Biochemist: The target is a Moraxella protein annotated as containing a putative restriction endonuclease domain. Where does our 63-residue minibinder sit on it?

Target sequence: MNCDVDNKMTTQEFLAMLQNSDKDKRTELINGQMVQIAPMKPRQAKLIVNCANLITTHLYNQKSSCFCFTKMICKIDEHNCPQPDILVVCNDSVHGELLAHPTVVGEIFSSNRSNDMKKLARYKKCPSIFEILMIEQNKMQITLHKKTKWGNGRMRLIMQASVFI

Starting binder: LSKYFEIEVATRILLSMAGIDSEELYNKLVAEYIELVKNGYRILSLSLDENGVKIKAEKEEEN

Modelled complex:
Amino acid sequence: MNCDVDNKMTTQEFLAMLQNSDKDKRTELINGQMVQIAPMKPRQAKLIVNCANLITTHLYNQKSSCFCFTKMICKIDEHNCPQPDILVVCNDSVHGELLAHPTVVGEIFSSNRSNDMKKLARYKKCPSIFEILMIEQNKMQITLHKKTKWGNGRMRLIMQASVFI
Amino acid sequence: LSKYFEIEVATRILLSMAGIDSEELYNKLVAEYIELVKNGYRILSLSLDENGVKIKAEKEEEN
């Protein structure tokens, strides 16, 4: 299939290039464009490991058939193969060589947010993704970004509640 | 995945980032979040500051 429009790389082309690429550099495919992933700082790496441990423990305790992965390329369509910090995959692709159609994605926000916003937009359009976790370690905050099925409704009531420790 | 997977996991992660190891607090928070969802709210964010755990949620009025 030829989906190369205006320098858009397809997923098939991207994966073929990865087999011959420098394994010291990680890349992802966003909107048909190869994006090099910045080297991870120790604090972010530690948070990813902690998140993966918590998620995996939760899945195990629920006897789930889903699996958590970190920093794995995952196909979401023919021009998008992101490498999210955290993935949960609940389909047979976990037994193959390419993860696809994740159920949950998690991203730890970097200081440079432009690529994060592009990825968020693509995740919101992916039908398999039930929820998007955006983890802001510096704010002690987690944001859930998947729109409801009433996605064009106005935000009418924002409720804030505090549960004191 | 369980029906409230994202809420349960997000709560675990938030408490872990804060260094809080309390199953009692986890259960209390998750119960509060689930009750909001049952009343038609969508949870937007969970955060922690000096005043405690804060929840932002929205309720859709449209059909």
């Amino acid at each position: 299939m030829n989906c190369d429009v205006d320098n858009k790389m397809t997923t098939q082309e991207f994966l073929a290039m990865l087999q011959n690429s420098d394994k010291d550099k990680r890349t992802e495919l966003i909107n048909g464009q190869m994006v090099q992933i910045a080297p991870m700082k120790p604090r972010q790496a530690k948070l990813i490991v902690n998140c993966a441990n918590l998620i995996t423990t939760h899945l195990y305790n629920q006897k789930s058939s889903c699996f958590c992965f970190t920093k794995m390329i995952c196909k979401i369509d023919e021009h998008n193969c992101p490498q999210p910090d955290i993935l949960v995959v609940c389909n047979d692709s976990v037994h193959g060589e390419l993860l696809a159609h994740p159920t949950v994605v998690g991203e730890i926000f970097s200081s440079n947010r432009s690529n994060d916003m592009k990825k968020l937009a693509r995740y919101k359009k992916c039908p398999s993704i039930f929820e998007i976790l955006m983890i802001e370690q510096n704010k002690m905050q987690i944001t859930l970004h998947k729109k409801t099925k009433w996605g064009n409704g106005r935000m009418r009531l924002i409720m804030q509640a505090s549960v004191f420790i | 995945l369980s029906k409230y997977f994202e809420i349960e996991v997000a709560t675990r992660i938030l408490l872990s980032m804060a260094g809080i190891d309390s199953e009692e607090l986890y259960n209390k928070l998750v119960a509060e979040y689930i009750e909001l969802v049952k009343n038609g709210y969508r949870i937007l964010s969970l955060s922690l500051d000096e005043n405690g755990v804060k929840i932002k949620a929205e309720k859709e009025e449209e059909n």

Structural biologist: Its first helix lies against the target helix bearing C51, I55 and H58, while its two strands pair with target residues 140–144 and 157–163. All structures and binding outcomes here are computed, not measured. Each mutant is compared with the parent sequence, the best design so far.

Biochemist: Binder F5 rests against target H58, L59 and V104. Does F5S weaken predicted binding?

Structural biologist: Yes, it does. Serine hydrogen-bonds to H58 but loses L59 and V104, and binder L1 loses its contacts too. A polar bond probably can't replace the ring's hydrophobic burial.

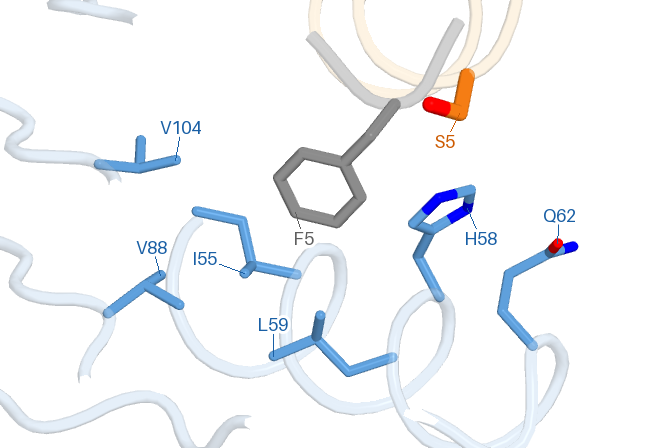
F5S near target H58, L59 and V104, with the old side chain gray, the new one orange and target residues blue. In every panel, a dashed line is a polar contact in that particular model; the text goes by what most predictions agree on, which may be fewer bonds.

Biochemist: Next come F5Y, A10W, L48M and I55Y. Binder A10 touches target I142, while binder L48 and I55 form backbone bonds with target M140 and A161. Say whether the set raises predicted binding.

Structural biologist: It doesn't; it lowers it sharply. Y5 keeps only H58, W10 meets target L144 instead, and M48 loses its backbone bond, though Y55 retains its own. Crowding is plausible, but no single replacement can be blamed.

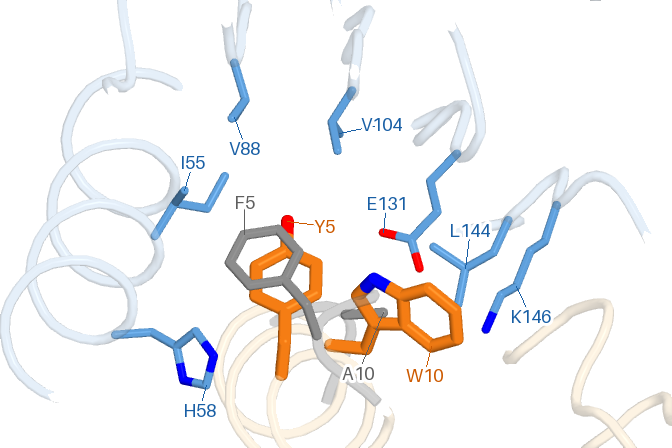
F5Y and A10W near target H58, V104 and L144.

Biochemist: Binder E6 lies against target F130 and E131. What happens to predicted binding if we go with E6G?

Structural biologist: It improves. Glycine only grazes target E131, L133 and L144, and a few contacts elsewhere go, so the likely benefit is removing a negative charge beside E131. E6G joins the parent sequence.

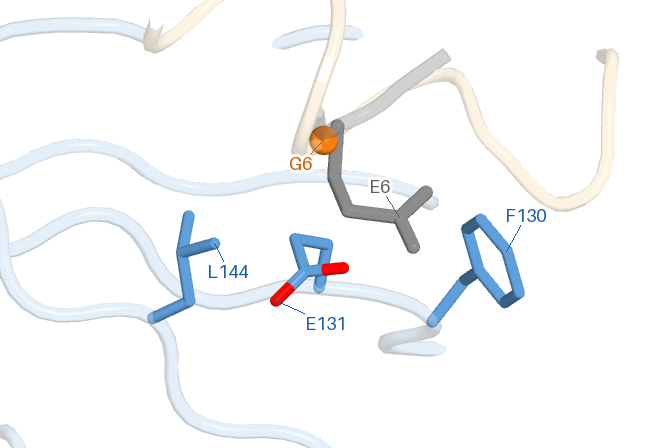
E6G near target F130, E131 and L144.

Biochemist: Binder S45 touches target T143 and binder K56 touches target Q160, while binder L48 and V53 pair with the target backbone at M140 and V163. Give a verdict on S45T, L48A, V53I and K56T: tighter, looser, or same predicted binding?

Structural biologist: About the same, so the parent stays. T45 reaches target Q141 and hydrogen-bonds to T143, and A48 and T56 keep the old contacts, but I53 loses its backbone bond. Gains and losses may cancel.

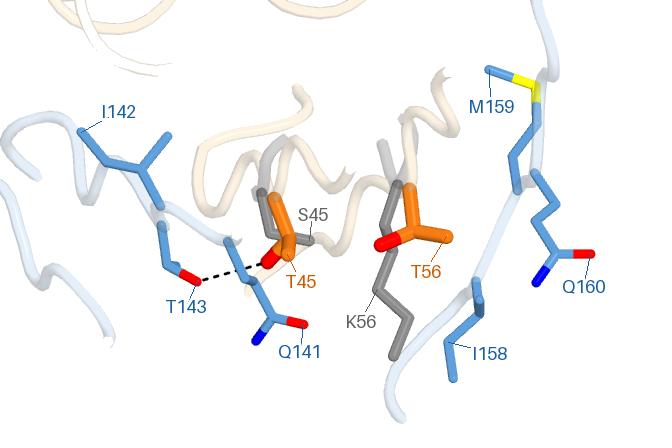
S45T and K56T near target Q141, T143 and Q160.

Biochemist: Binder A18 only brushes target M140. Rate A18V as positive, negative, or null for predicted affinity.

Structural biologist: Negative, most likely. Valine settles against M140, while binder K56 loses target Q160. The contacts don't really explain the drop, though valine does suit helices less well than alanine.

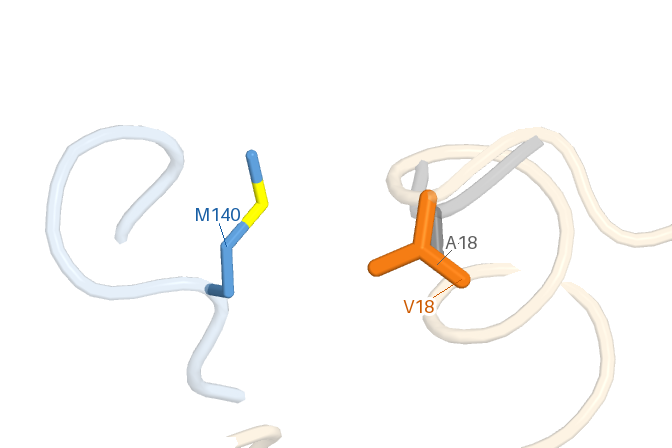
A18V beside target M140.

Biochemist: Back to binder F5, against target H58, L59 and V104. Does F5T weaken modelled binding?

Structural biologist: Yes. Threonine reaches only H58, and binder E8 loses its hydrogen bond to target Q62. Like serine, it seems too small and polar for this patch.

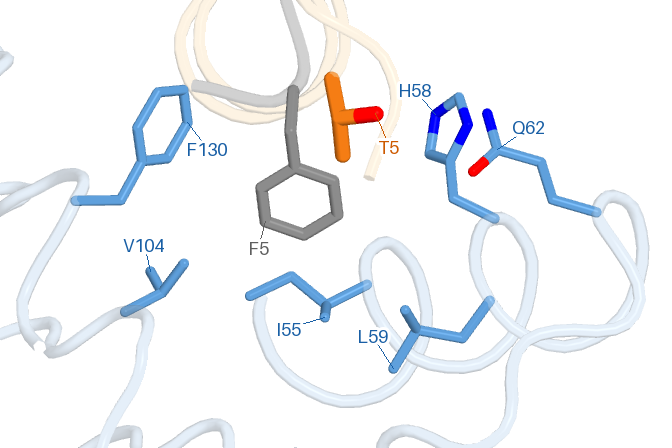
F5T near target H58, L59 and V104.

Biochemist: Now S45T, L48A and V53I come with L46V. The old residues meet target T143, M140, V163 and I142, respectively, the last three through backbone bonds. Say whether this raises predicted binding.

Structural biologist: It does, and all four enter the parent sequence. Those backbone bonds survive, while V46, A48 and I53 add packing against target I142, M140 and I165, and T45 moves to target Q141. Beta-branched residues suit strands, which may help. L46V isn't isolated, because the similar earlier mutant also carried K56T.

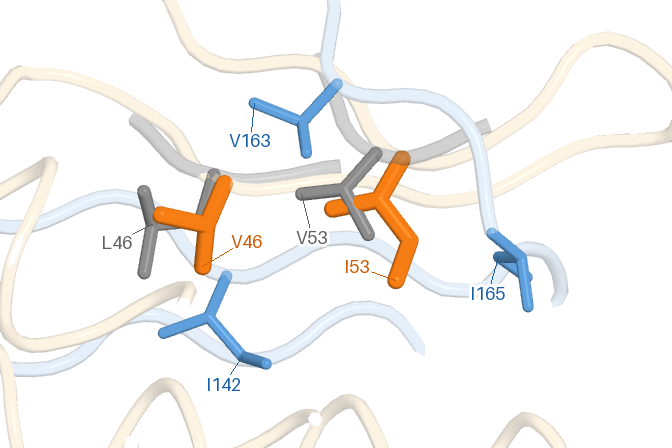
V53I and L46V near target I142, V163 and I165.

Biochemist: Binder L44 pairs backbones with target L144. What happens to predicted binding with L44I?

Structural biologist: It gets weaker. The pairing holds, but binder A10, S16 and L29 lose target I142, N50 and V163, while other contacts appear. The cause is unclear; branching evidently isn't a general recipe.

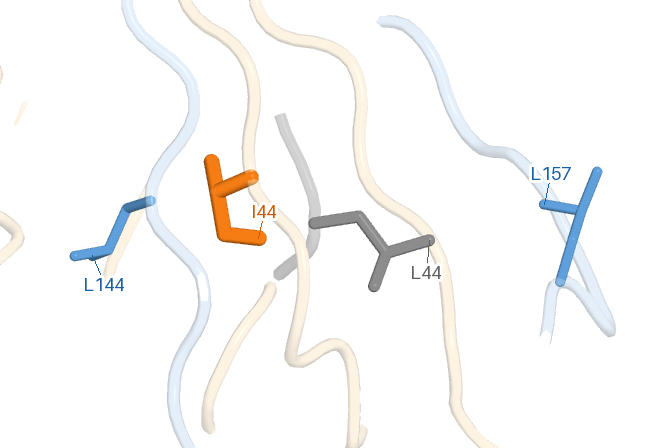
L44I near target L144 and L157.

Biochemist: Binder M17 touches target M140, and binder R42 touches target K146 and M155. Binder L44 and I55 pair with target L144 and A161. For M17F, R42A, L44F and I55V, is predicted binding tighter, looser, or the same?

Structural biologist: Much looser. F17 adds target L47, I135 and I142, F44 leans on L144, and A42 bonds to the K146 backbone. However, V55 loses its pairing and binder I43 leaves L144. Extra hydrophobic contact may not compensate for a disturbed sheet.

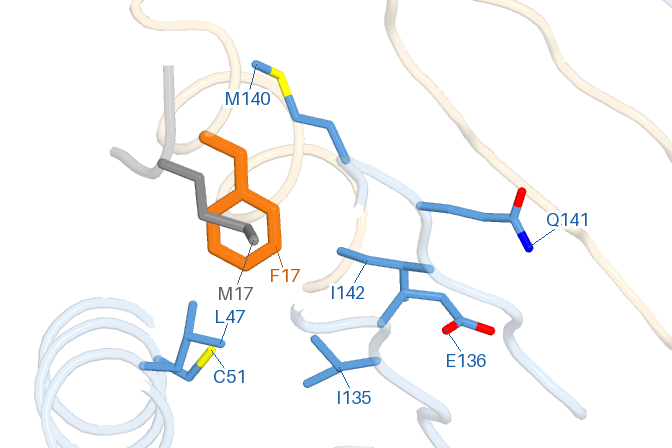
M17F among target L47, I135, M140 and I142.

Biochemist: Binder I13 contacts target C51 and I142, and binder E58 contacts target M155 and L157. Binder A18 and G52 graze target M140 and V163. Rate I13W, A18S, G52A and E58R for predicted affinity.

Structural biologist: Negative, most likely. W13 adds target L47, L54 and I135, A52 meets target F164, S18 changes little, and R58 loses L157. Binder L1 and F5 both shed contacts, so the tryptophan might be displacing the helix.

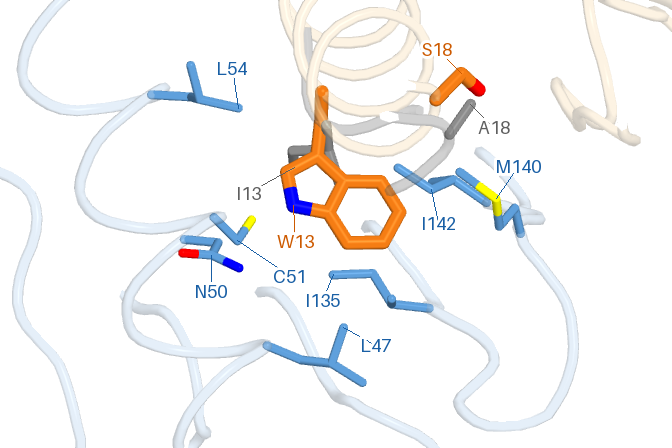
I13W and A18S near target L47, C51, L54, M140 and I142.

Biochemist: Binder V9 sits against target I55 and H58, and binder S16 hydrogen-bonds to target N50. Binder R12 skims target L54, and binder E60 skims target R154 and M155. Do V9A, R12K, S16P and E60R weaken predicted binding?

Structural biologist: Yes, severely. The binder can't be placed reliably, so new contacts are unknown. Proline could break the helix and alanine removes hydrophobic bulk, but neither is tested alone.

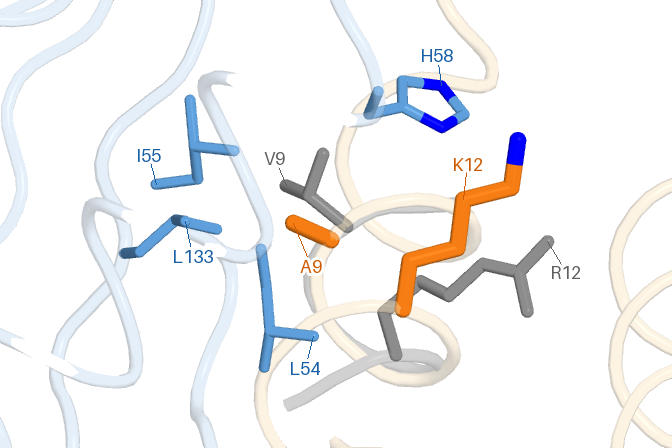
V9A and R12K overlaid on the parent's pose, near target L54, I55 and H58.

Biochemist: Binder I53 and A57 pair with target V163 and M159, binder E58 touches target M155 and L157, and binder N63 has no stable partner. Say whether I53M, A57L, E58P and N63H raise predicted binding.

Structural biologist: They don't; they lower it greatly. The binder repositions, and none of the four holds a lasting target contact. Proline lacks a backbone NH and may disrupt the second strand, though the others could contribute.

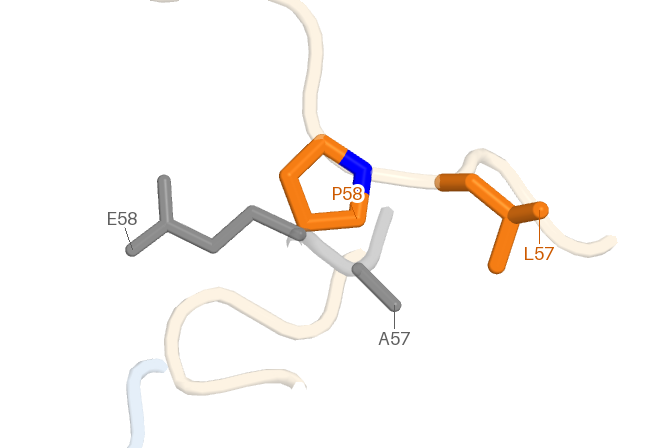
E58P and A57L, with the parent overlaid on the new pose and no target residue near enough to draw.

Biochemist: Binder L25 and L29 cover target I165 and V163. Binder S2 grazes target Q62 and F130, and binder E61 is free. What happens to modelled binding with S2N, L25F, L29A and E61K?

Structural biologist: It gets weaker. N2 and F25 keep similar contacts, and K61 pairs with target L157 and touches M159. But A29 loses V163, and binder I53 and I55 lose their backbone bonds. Perhaps the second helix normally braces that strand.

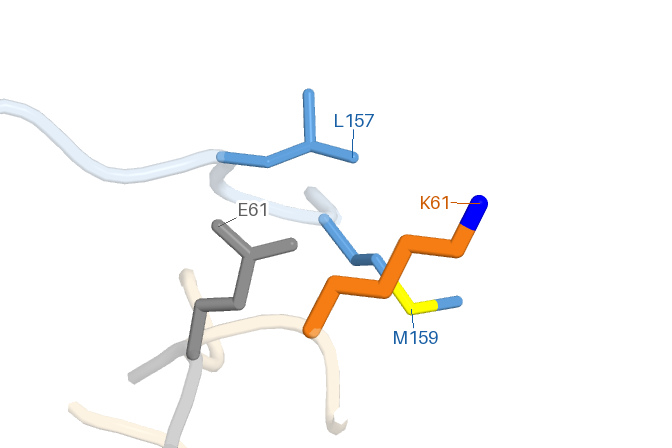
E61K near target L157 and M159, with the parent overlaid on the new pose.

Biochemist: Binder L29 and I53 both engage target V163, binder A18 brushes target M140, and binder R42 meets target K146 and M155. Give a verdict on A18R, L29E, R42W and I53Y: tighter, looser, or same predicted binding?

Structural biologist: Looser, with the binder docked differently. R18 now reaches V163 and W42 meets target I158, while E29 and Y53 disengage. Charge and extra bulk probably suit this hydrophobic edge poorly.

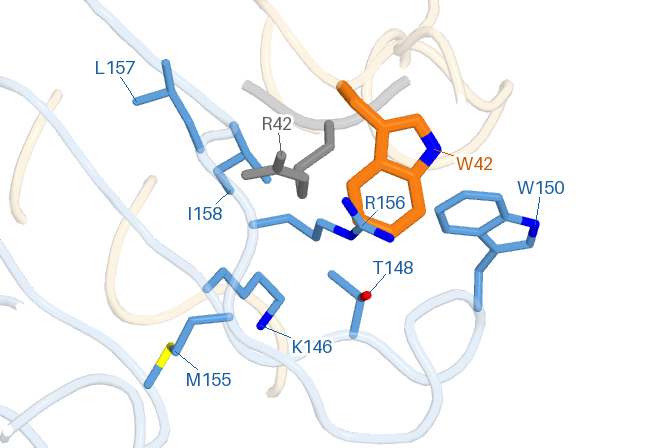
R42W near target K146, M155 and I158.

Biochemist: Binder F5 covers target H58, L59 and V104, binder L14 meets target M140 and I142, binder A18 grazes M140, and binder I43 touches target L144. Rate F5R, L14V, A18R and I43F for predicted affinity.

Structural biologist: Strongly negative, most likely, with no trustworthy placement to inspect. Burying arginine at position 5 would be costly, but it has three companions here.

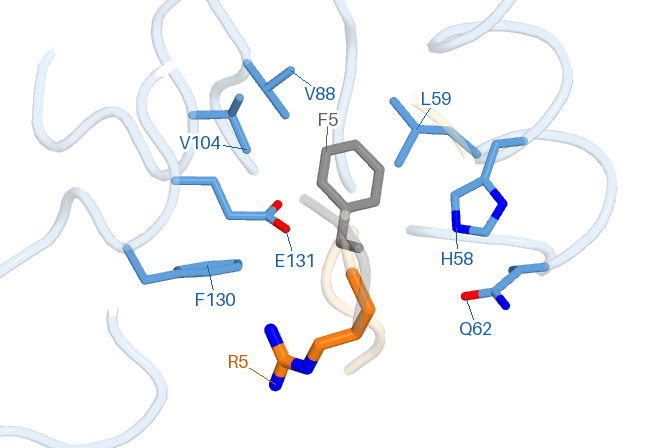
F5R near target H58, L59 and V104.

Biochemist: Binder L1 nestles against target C66, C90 and T103. Does L1Y weaken predicted binding?

Structural biologist: Yes, it does. Tyrosine keeps only C66, and binder A10 and V46 lose target I142, despite some gains elsewhere. The rigid ring probably fits this corner less well than leucine.

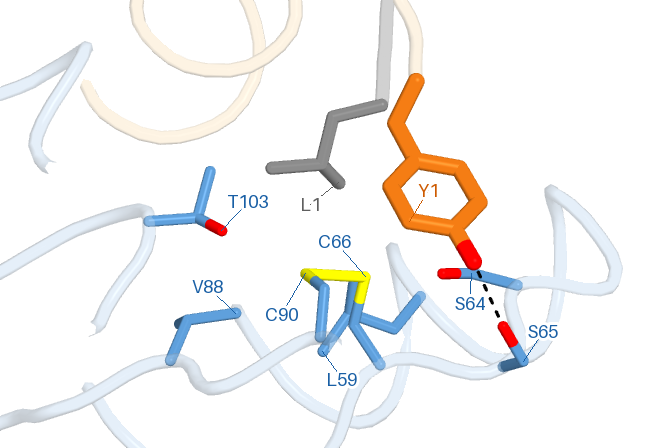
L1Y near target C66, C90 and T103.

Biochemist: Binder K3 skims target F130, binder I53 and I55 pair with target V163 and A161, and binder E58 touches target M155 and L157. Say whether K3R, I53T, I55V and E58R raise predicted binding.

Structural biologist: They don't; it's roughly flat, and the parent stays. R3 makes a backbone-mediated bond to target K146, V55 touches V163, and R58 keeps M155. Positions 53, 55 and 57 lose their pairing, so the contacts don't explain why binding holds up.

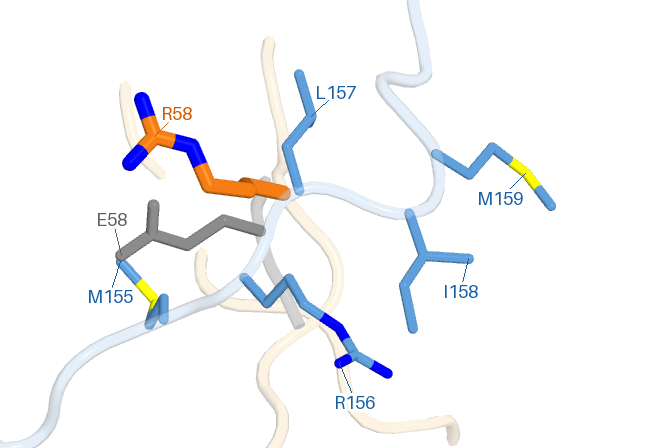
E58R near target M155 and L157.

Biochemist: Binder F5 again meets target H58, L59 and V104. Binder L44 and V46 pair with target L144 and I142, and binder E61 is free. What happens to predicted binding with F5Y, L44A, V46T and E61L?

Structural biologist: It gets far weaker, and the binder moves. A44 and T46 stay paired and L61 engages target L157 and M159, but T46 loses its packing against I142. Y5 keeps only H58 and binder L1 disengages, as in the other F5Y mutant. The hydroxyl may be unwelcome, though it is never tested alone.

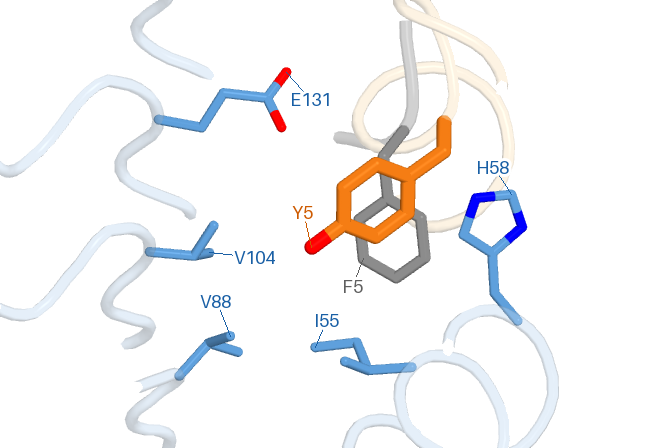
F5Y near target I55, H58 and V104, with the parent overlaid on the new pose.

Biochemist: Which design comes out best?

Structural biologist: The one carrying E6G, S45T, L46V, L48A and V53I. It is predicted to bind better than the start, with a confidently modelled interface.

Final binder: LSKYFGIEVATRILLSMAGIDSEELYNKLVAEYIELVKNGYRILTVSADENGIKIKAEKEEEN

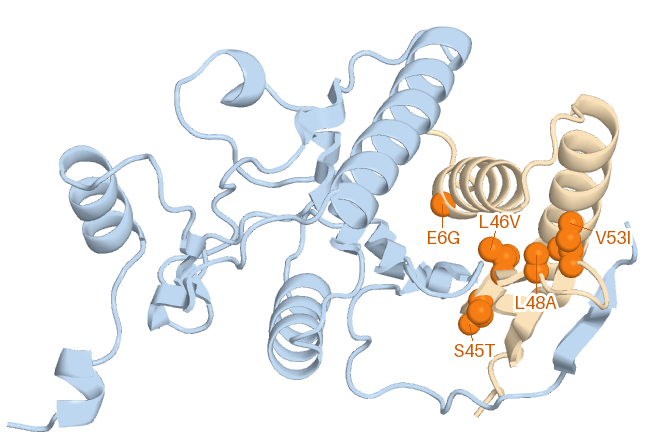
The final complex, with the target pale blue, the binder pale orange and side chains changed from the start as orange spheres.

Biochemist: So what does this target want from a binder?

Structural biologist: The predictions favor a hydrophobic helix face: leucine at binder position 1, phenylalanine at 5, and aliphatic residues at 9, 13 and 14. Polar E8 and S16 bond to the target helix, and glycine beats glutamate at 6, beside target E131.

They also favor backbone pairing through binder positions 44, 46, 48, 53, 55 and 57. Leucine suits 44, and T45, V46, A48 and I53 work as a group, with binder L25 and L29 covering target I165 and V163.

Avoid small polar residues at 5, tyrosine at 1, valine at 18 and isoleucine at 44. Prolines in the helix or strand and added bulky aromatics also look risky, though that evidence comes mostly from combined replacements. More contacts alone don't ensure better predicted binding.